# Covering a leucine-rich edge on an ANP32 protein

The target, a member of the acidic leucine-rich nuclear phosphoprotein 32 family, posed a mixed chemical problem. Leucines lay beside exposed backbone groups and the start of an acidic tail, so a binder had to cover nonpolar surface while accommodating polar neighbours.

Target sequence: MEMKKRISLELRNRSPAEVRELVVDSCRSADGEVEGVTEEFSALEVLSMVNVGLGSLAKLPALPKLRKLEVSDNSISGGLDALAEKCPNLSYLNLSGNHIKELSSLQPLVEDDDAPAQGEKRKRDADDEGDDDDDE

Starting minibinder: SEEERKIEELLEFYREEFPELYEKYKRLVERYRGNEEFQEMVRRFVEQLRRGENPLALHAQMLVFFNYLRRNQ

Predicted structure:
């Protein structure tokens, strides 16, 4: 079954804005892109597209409440850029069984943690040896 | 314990595959080791690691998770 049609069936009479969980596993993406998932899914928290023939996540829309993304067993090789910006609340990503080839688009996701903890050092290092698992 | 053994596997992965990130990820592990969501993430990570999952996919999944933890701490 095509992905856009599967999504339509899962919606039934609901608007996309009412849907918190969308599971469309084992349907088929026509061109290896995310199709039928739009920014109208403004309340979506869980999206599962396992084994649907995806090659890329480049067309994934901004989903402000998405917390969990299951995309295992696809052929995804890229398009992971901006996941942090498009899905700022994403806590769980499953990329198992894909073909990821690049990570340059993901490096910004942890740069804040890479900053030396100026507060940490200022708080402890100068005075107490600053071993600093003590962040705040 | 089982959870500490899995954490050691995660850290060994970073030491071998992404040595530039090892010290940073070691600190993150120490900060969050008691967190239940982190313990679950480590279990999934190690399961995939043991199956020979692509190192880039493993790192991407962990990166997303730590970014979430930082925002919601």
């Amino acid at each position: 079954m095509e992905m856009k049609k599967r999504i339509s069936l899962e919606l039934r009479n609901r608007s996309p804005a009412e849907v918190r969980e969308l599971v469309v596993d084992s349907c088929r993406s026509a061109d290896g892109e995310v199709e039928g998932v739009t920014e109208e899914f403004s309340a979506l928290e869980v999206l599962s597209m396992v084994n649907v023939g995806l090659g890329s996540l480049a067309k994934l829309p901004a989903l402000p409440k998405l917390r969990k993304l299951e995309v295992s067993d696809n052929s995804i090789s890229g398009g992971l850029d901006a996941l942090a910006e498009k899905c700022p609340n994403l806590s769980y990503l499953n990329l198992s069984g894909n073909h990821i080839k690049e990570l340059s688009s993901l490096q910004p996701l942890v740069e804040d943690d890479d900053a030396p903890a100026q507060g940490e050092k200022r708080k402890r290092d100068a005075d107490d040896e600053g071993d600093d698992d003590d962040d705040e | 314990s089982e959870e500490e053994r899995k954490i050691e596997e995660l850290l060994e992965f970073y030491r071998e595959e992404f040595p530039e990130l090892y010290e940073k990820y070691k600190r993150l592990v120490e900060r969050y080791r008691g967190n239940e969501e982190f313990q679950e993430m480590v279990r999934r990570f190690v399961e995939q690691l043991r199956r020979g999952e692509n190192p880039l996919a493993l790192h991407a999944q962990m990166l997303v998770f730590f970014n979430y933890l930082r925002r919601n701490q």

All structures and effects on binding came from calculation rather than experiment. Each mutant was built on and compared with the current lead, initially the starting design. Residues numbered above 73 belong to the target, and the rest to the binder unless marked otherwise.

## Helix 4 and the leucine surface

The first mutant combined K24E, N54E and L63Q. K24 had touched D114, N54 had hydrogen-bonded to the I100 backbone, and L63 had rested on L106, L109 and V110. The set was predicted to impair binding. The binder shifted: E24 met V110, E54 lost the bond, and Q63 reached L106, P108 and the Q107 backbone. An amide probably suited this nonpolar patch poorly, although the added acids may have contributed.

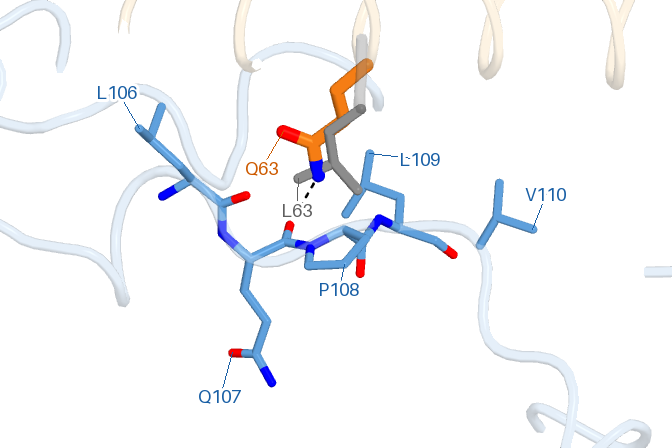
L63Q near target L106 to V110, with the old side chain gray, the new one orange and target residues blue. Dashes in these pictures mark polar contacts in a single prediction; some don't hold up in repeat predictions, and the text doesn't count them.

Next came E37Q, A57V and V64T. E37 had lacked a steady partner, A57 had grazed L95 and I100, and V64 had covered L90, S91 and L93. This mutant came out ahead in the prediction and became the current lead. In a shifted pose, V57 settled against L95 and I100, T64 kept L90 and L93, and N67 bonded to the L109 backbone, while Q37 stayed free. Fuller packing by valine was one plausible contributor.

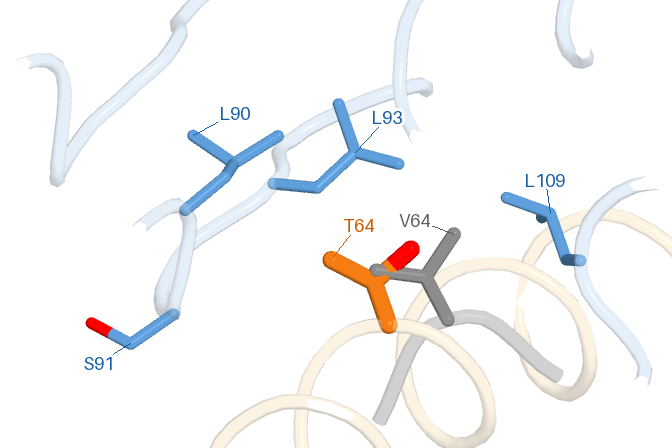
V64T beside target L90, S91, L93 and L109.

F18H and L56Y altered two residues touching L103, with L56 also spanning I100 to E102 and L106. The pair was computed to be unfavorable. H18 held no contact, Y56 missed L106, and N67 lost its backbone bond, suggesting that the new rings fitted the surface less well.

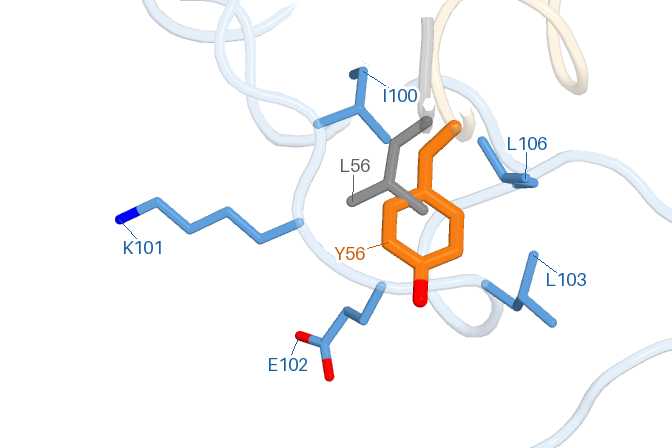
L56Y against target I100 to L103 and L106.

Before Q48S, T64W and R70K, T64 had sat on L90 and L93, while Q48 had skimmed N94 and S96, and R70 the acidic tail. The changes were predicted to diminish binding greatly. S48 was unengaged, K70 met V110, and W64 extended to L83 and A84. The bulky indole may have displaced helix 4, since N67 again lost its bond.

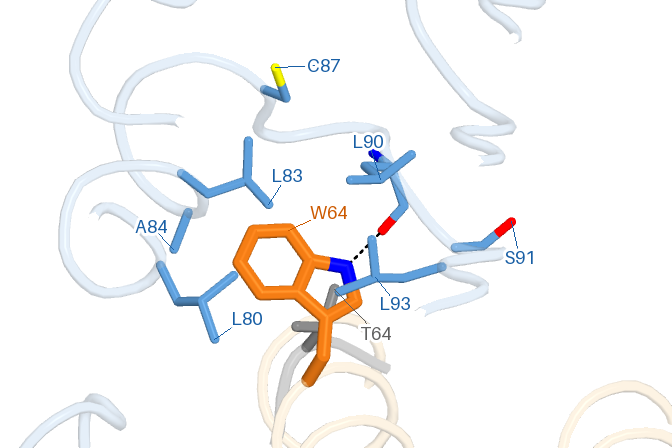
T64W among target L83, A84, L90 and L93.

## The strand and its flanking loops

M41Q and F65L replaced a methionine with no lasting contact and a phenylalanine that brushed S91. Predicted to improve binding, both were carried forward. L65 remained marginal, but Q41 bonded to the S91 backbone and lay against Y92, while Q37 gained a bond to S91 and R44 one to Y92. This polar network along helix 3 probably explained the gain.

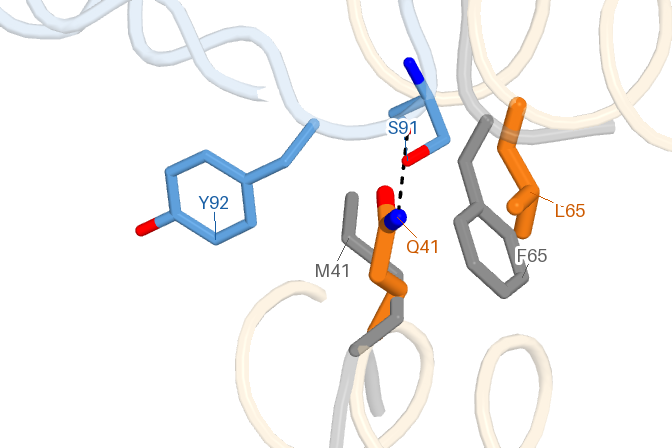
M41Q and F65L near target S91 and Y92.

L56V and T64S shortened the residues covering I100 to L103 and L106, and L90 and L93, respectively. Predicted binding was essentially unchanged, and the current lead stayed. V56 kept only I100 and K101, and S64 only L93. New contacts from K24 and L28 to L109 may have compensated as the binder moved.

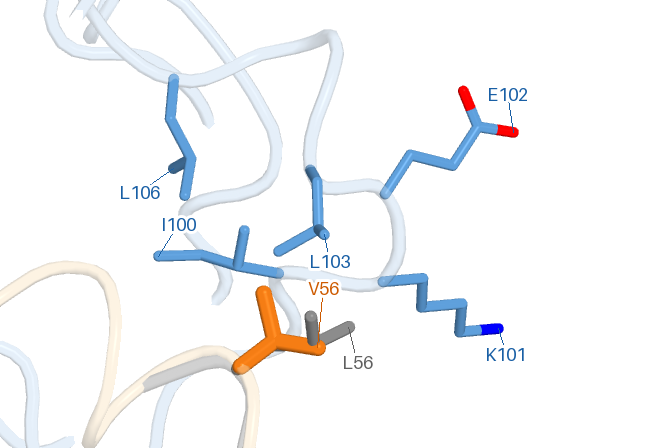
L56V near target I100 to L103 and L106, with the old binder laid onto the new pose.

R44G, Q61I and R71D changed three backbone-binding residues. R44 had bonded to Y92 and the L93 backbone, Q61 to the L95 backbone, and R71 to the A84 and P88 backbones, besides pairing with E111. The mutant came out far behind in the prediction. G44 and D71 disengaged, and I61 only grazed L93. Lost hydrogen bonds and added negative charge were likely causes.

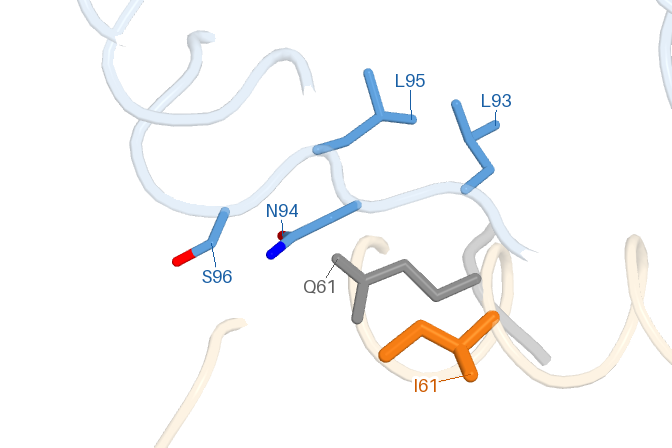
Q61I beside target L93 to S96.

In P19Y, R44F and N72Q, the same arginine was exchanged along with P19, which had no stable partner, and N72, which brushed N89. The computed effect was neutral, and the changes were not kept. Y19 and Q72 were free, whereas F44 lay on Y92 and N94. Aromatic packing apparently could stand in for arginine's hydrogen bonds.

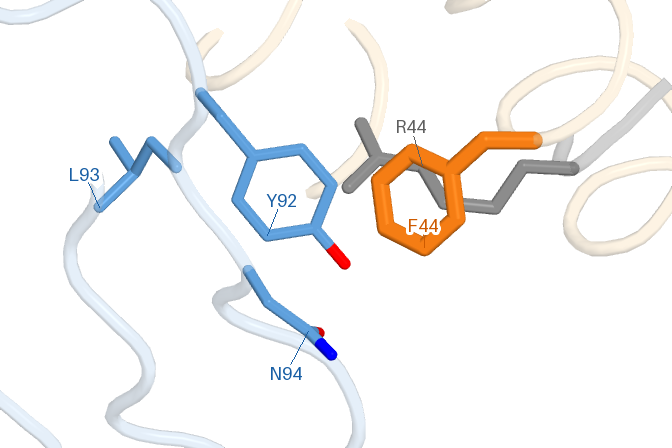
R44F against target Y92, L93 and N94.

F18S, R44V and E53M replaced the side chains touching L103, the Y92–L93 strand and S96, respectively. Together they were computed to be strongly unfavorable. No reliable arrangement of the complex emerged, so contacts could not explain the result, though weakening separate anchors at once may have been too much.

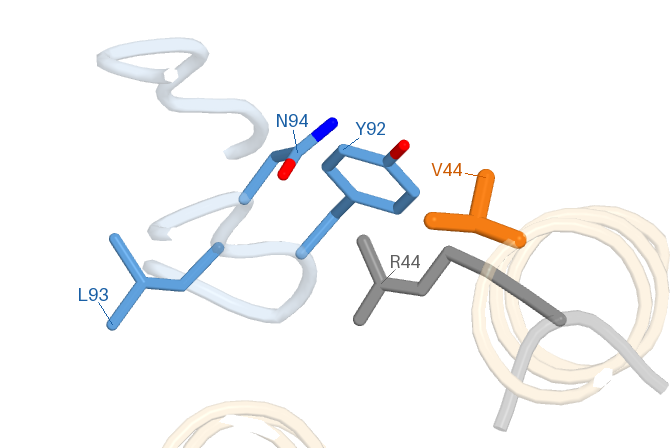
R44V with target Y92, L93 and N94.

N54S and T64I involved the asparagine bonded to the I100 backbone and the threonine on L90 and L93. The prediction hardly moved, leaving the current lead in place. S54 lost the bond, while I64 added L83. Either the effects offset each other or both were small.

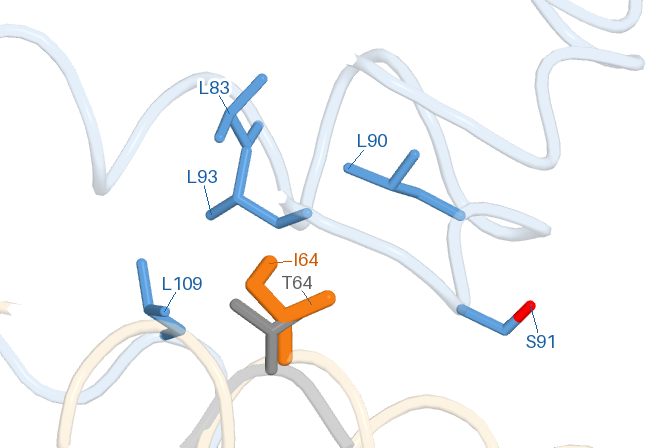
T64I among target L83, L90, S91, L93 and L109.

Q37E and L49Y followed on helix 3, where Q37 had bonded to S91 and L49 had no steady contact. This pair was predicted to boost binding and gave the new current lead. E37 kept the bond, Y49 remained unengaged, and F18 left L103. These contacts did not explain the gain, although a carboxylate may accept serine's hydrogen bond more strongly.

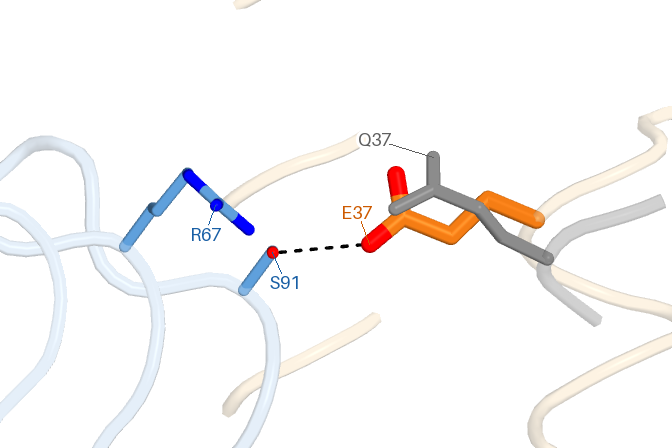
Q37E near target R67 and S91.

## The acidic rim and the central interface

For R27M and R71K, the original R27 had no regular partner, while R71 had bonded to the P88 backbone and formed a salt bridge with E111. The mutant came out level in the prediction and was set aside. M27 stayed free and K71 only brushed those partners, suggesting that a positive charge nearby might suffice.

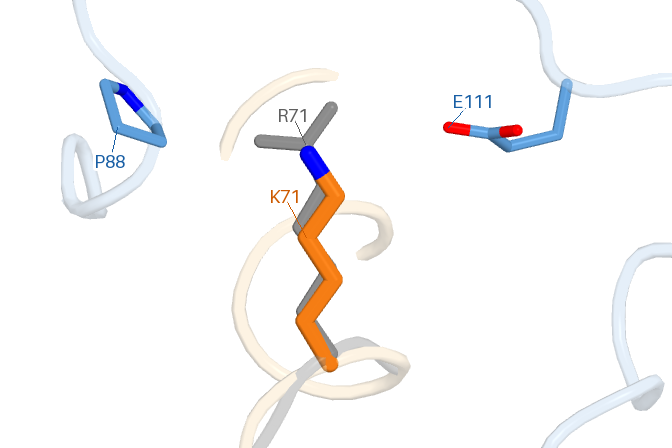
R71K near target P88 and E111, with the old binder laid onto the new pose.

N54D and T64L revisited the I100 backbone bond and the contact with L90, S91 and L93. They were predicted to impair binding severely. D54 scarcely reached I100, L64 added L83, and both L56 and H59 left L106. Since serine and isoleucine had been tolerated here, the acid's charge or leucine's different branching seemed likelier causes than the lost bond.

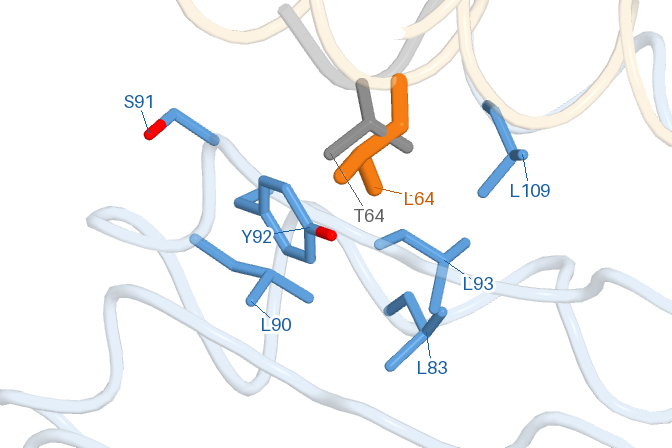
T64L among target L83, L90 to L93 and L109.

Q41M and L65P replaced the glutamine engaging S91 and Y92 and a leucine at the edge of S91. The computed result was highly unfavorable. Both new residues merely skimmed S91, and R44 traded its hydrogen bonds for one to the S91 backbone. Methionine could not reproduce the amide's bond, and proline probably distorted helix 4.

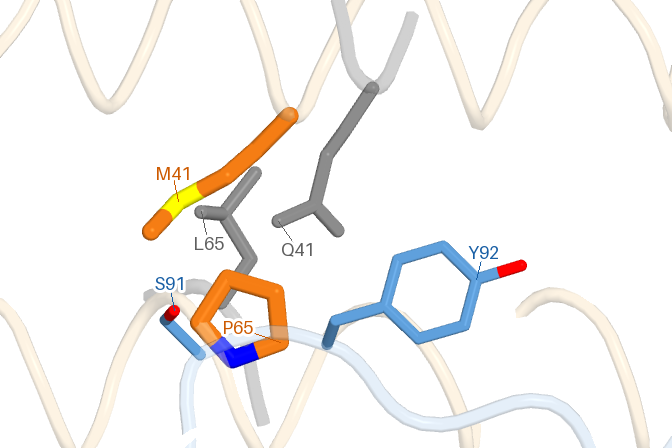
Q41M and L65P beside target S91 and Y92.

With L56I and Q61M, the contacts at stake were leucine's with I100 to L103 and L106, and glutamine's with L93 and the L95 backbone. Binding was predicted to diminish. I56 lost I100, and M61 moved to Y92 without a backbone bond. The shift also brought R44 near target K68, possibly adding repulsion.

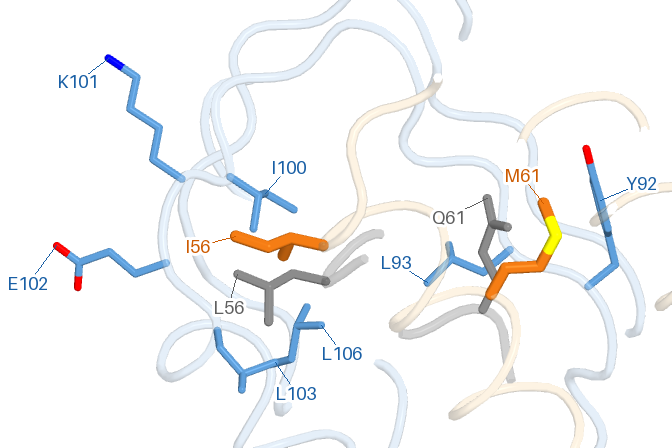
L56I and Q61M with target Y92, L93, I100 to L103 and L106.

K24F and R51W put aromatic rings in place of a lysine grazing V110, E111 and D113 and an arginine without steady contact. This mutant fell far behind in the prediction. W51 was unengaged, but F24 lay along D114, A115 and P116, and Q41 and R44 lost their hydrogen bonds. Contact with the tail may have drawn the binder out of register.

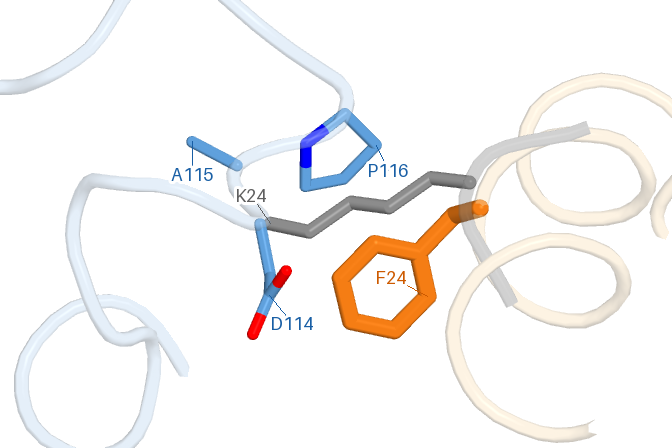
K24F beside target D114, A115 and P116, with the old binder laid onto the new pose.

## The interface as a whole

The best design came from the Q37E and L49Y mutant and stood far ahead of the start in the prediction. It carried M41Q, L49Y, A57V, V64T and F65L, with position 37 restored to glutamate.

Final sequence: SEEERKIEELLEFYREEFPELYEKYKRLVERYRGNEEFQEQVRRFVEQYRRGENPLVLHAQMLTLFNYLRRNQ

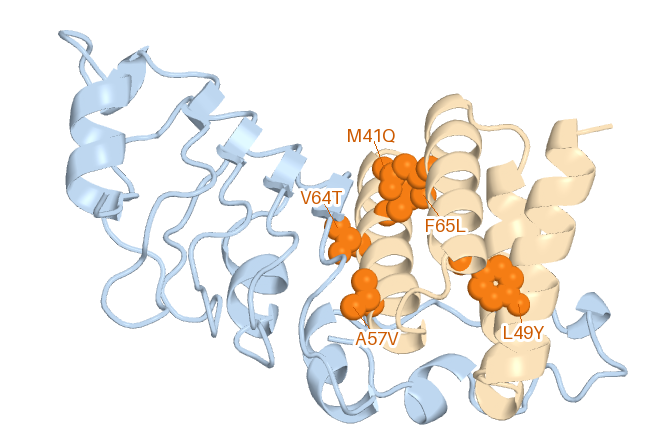
The final complex, with the target pale blue, the binder pale orange and side chains that differ from the start as orange spheres.

The predictions favored a nonpolar face on helix 4, with L56, V57 and L63 covering the target's leucines, and a compact residue such as threonine at 64. Around it they favored hydrogen-bonding side chains: E37 and Q41 toward S91, Q61 toward the L95 backbone, and N67 toward the L109 backbone. Position 44 appeared to need a large side chain on Y92, either arginine or phenylalanine, and position 71 a positive charge near E111.

Predicted binding suffered in mutants with acids at 54 or 71, small residues at 44, nonpolar replacements at 61, glutamine at 63, leucine or tryptophan at 64, proline within helix 4, or phenylalanine at 24. Because every mutant combined changes, each of these preferences remained an inference.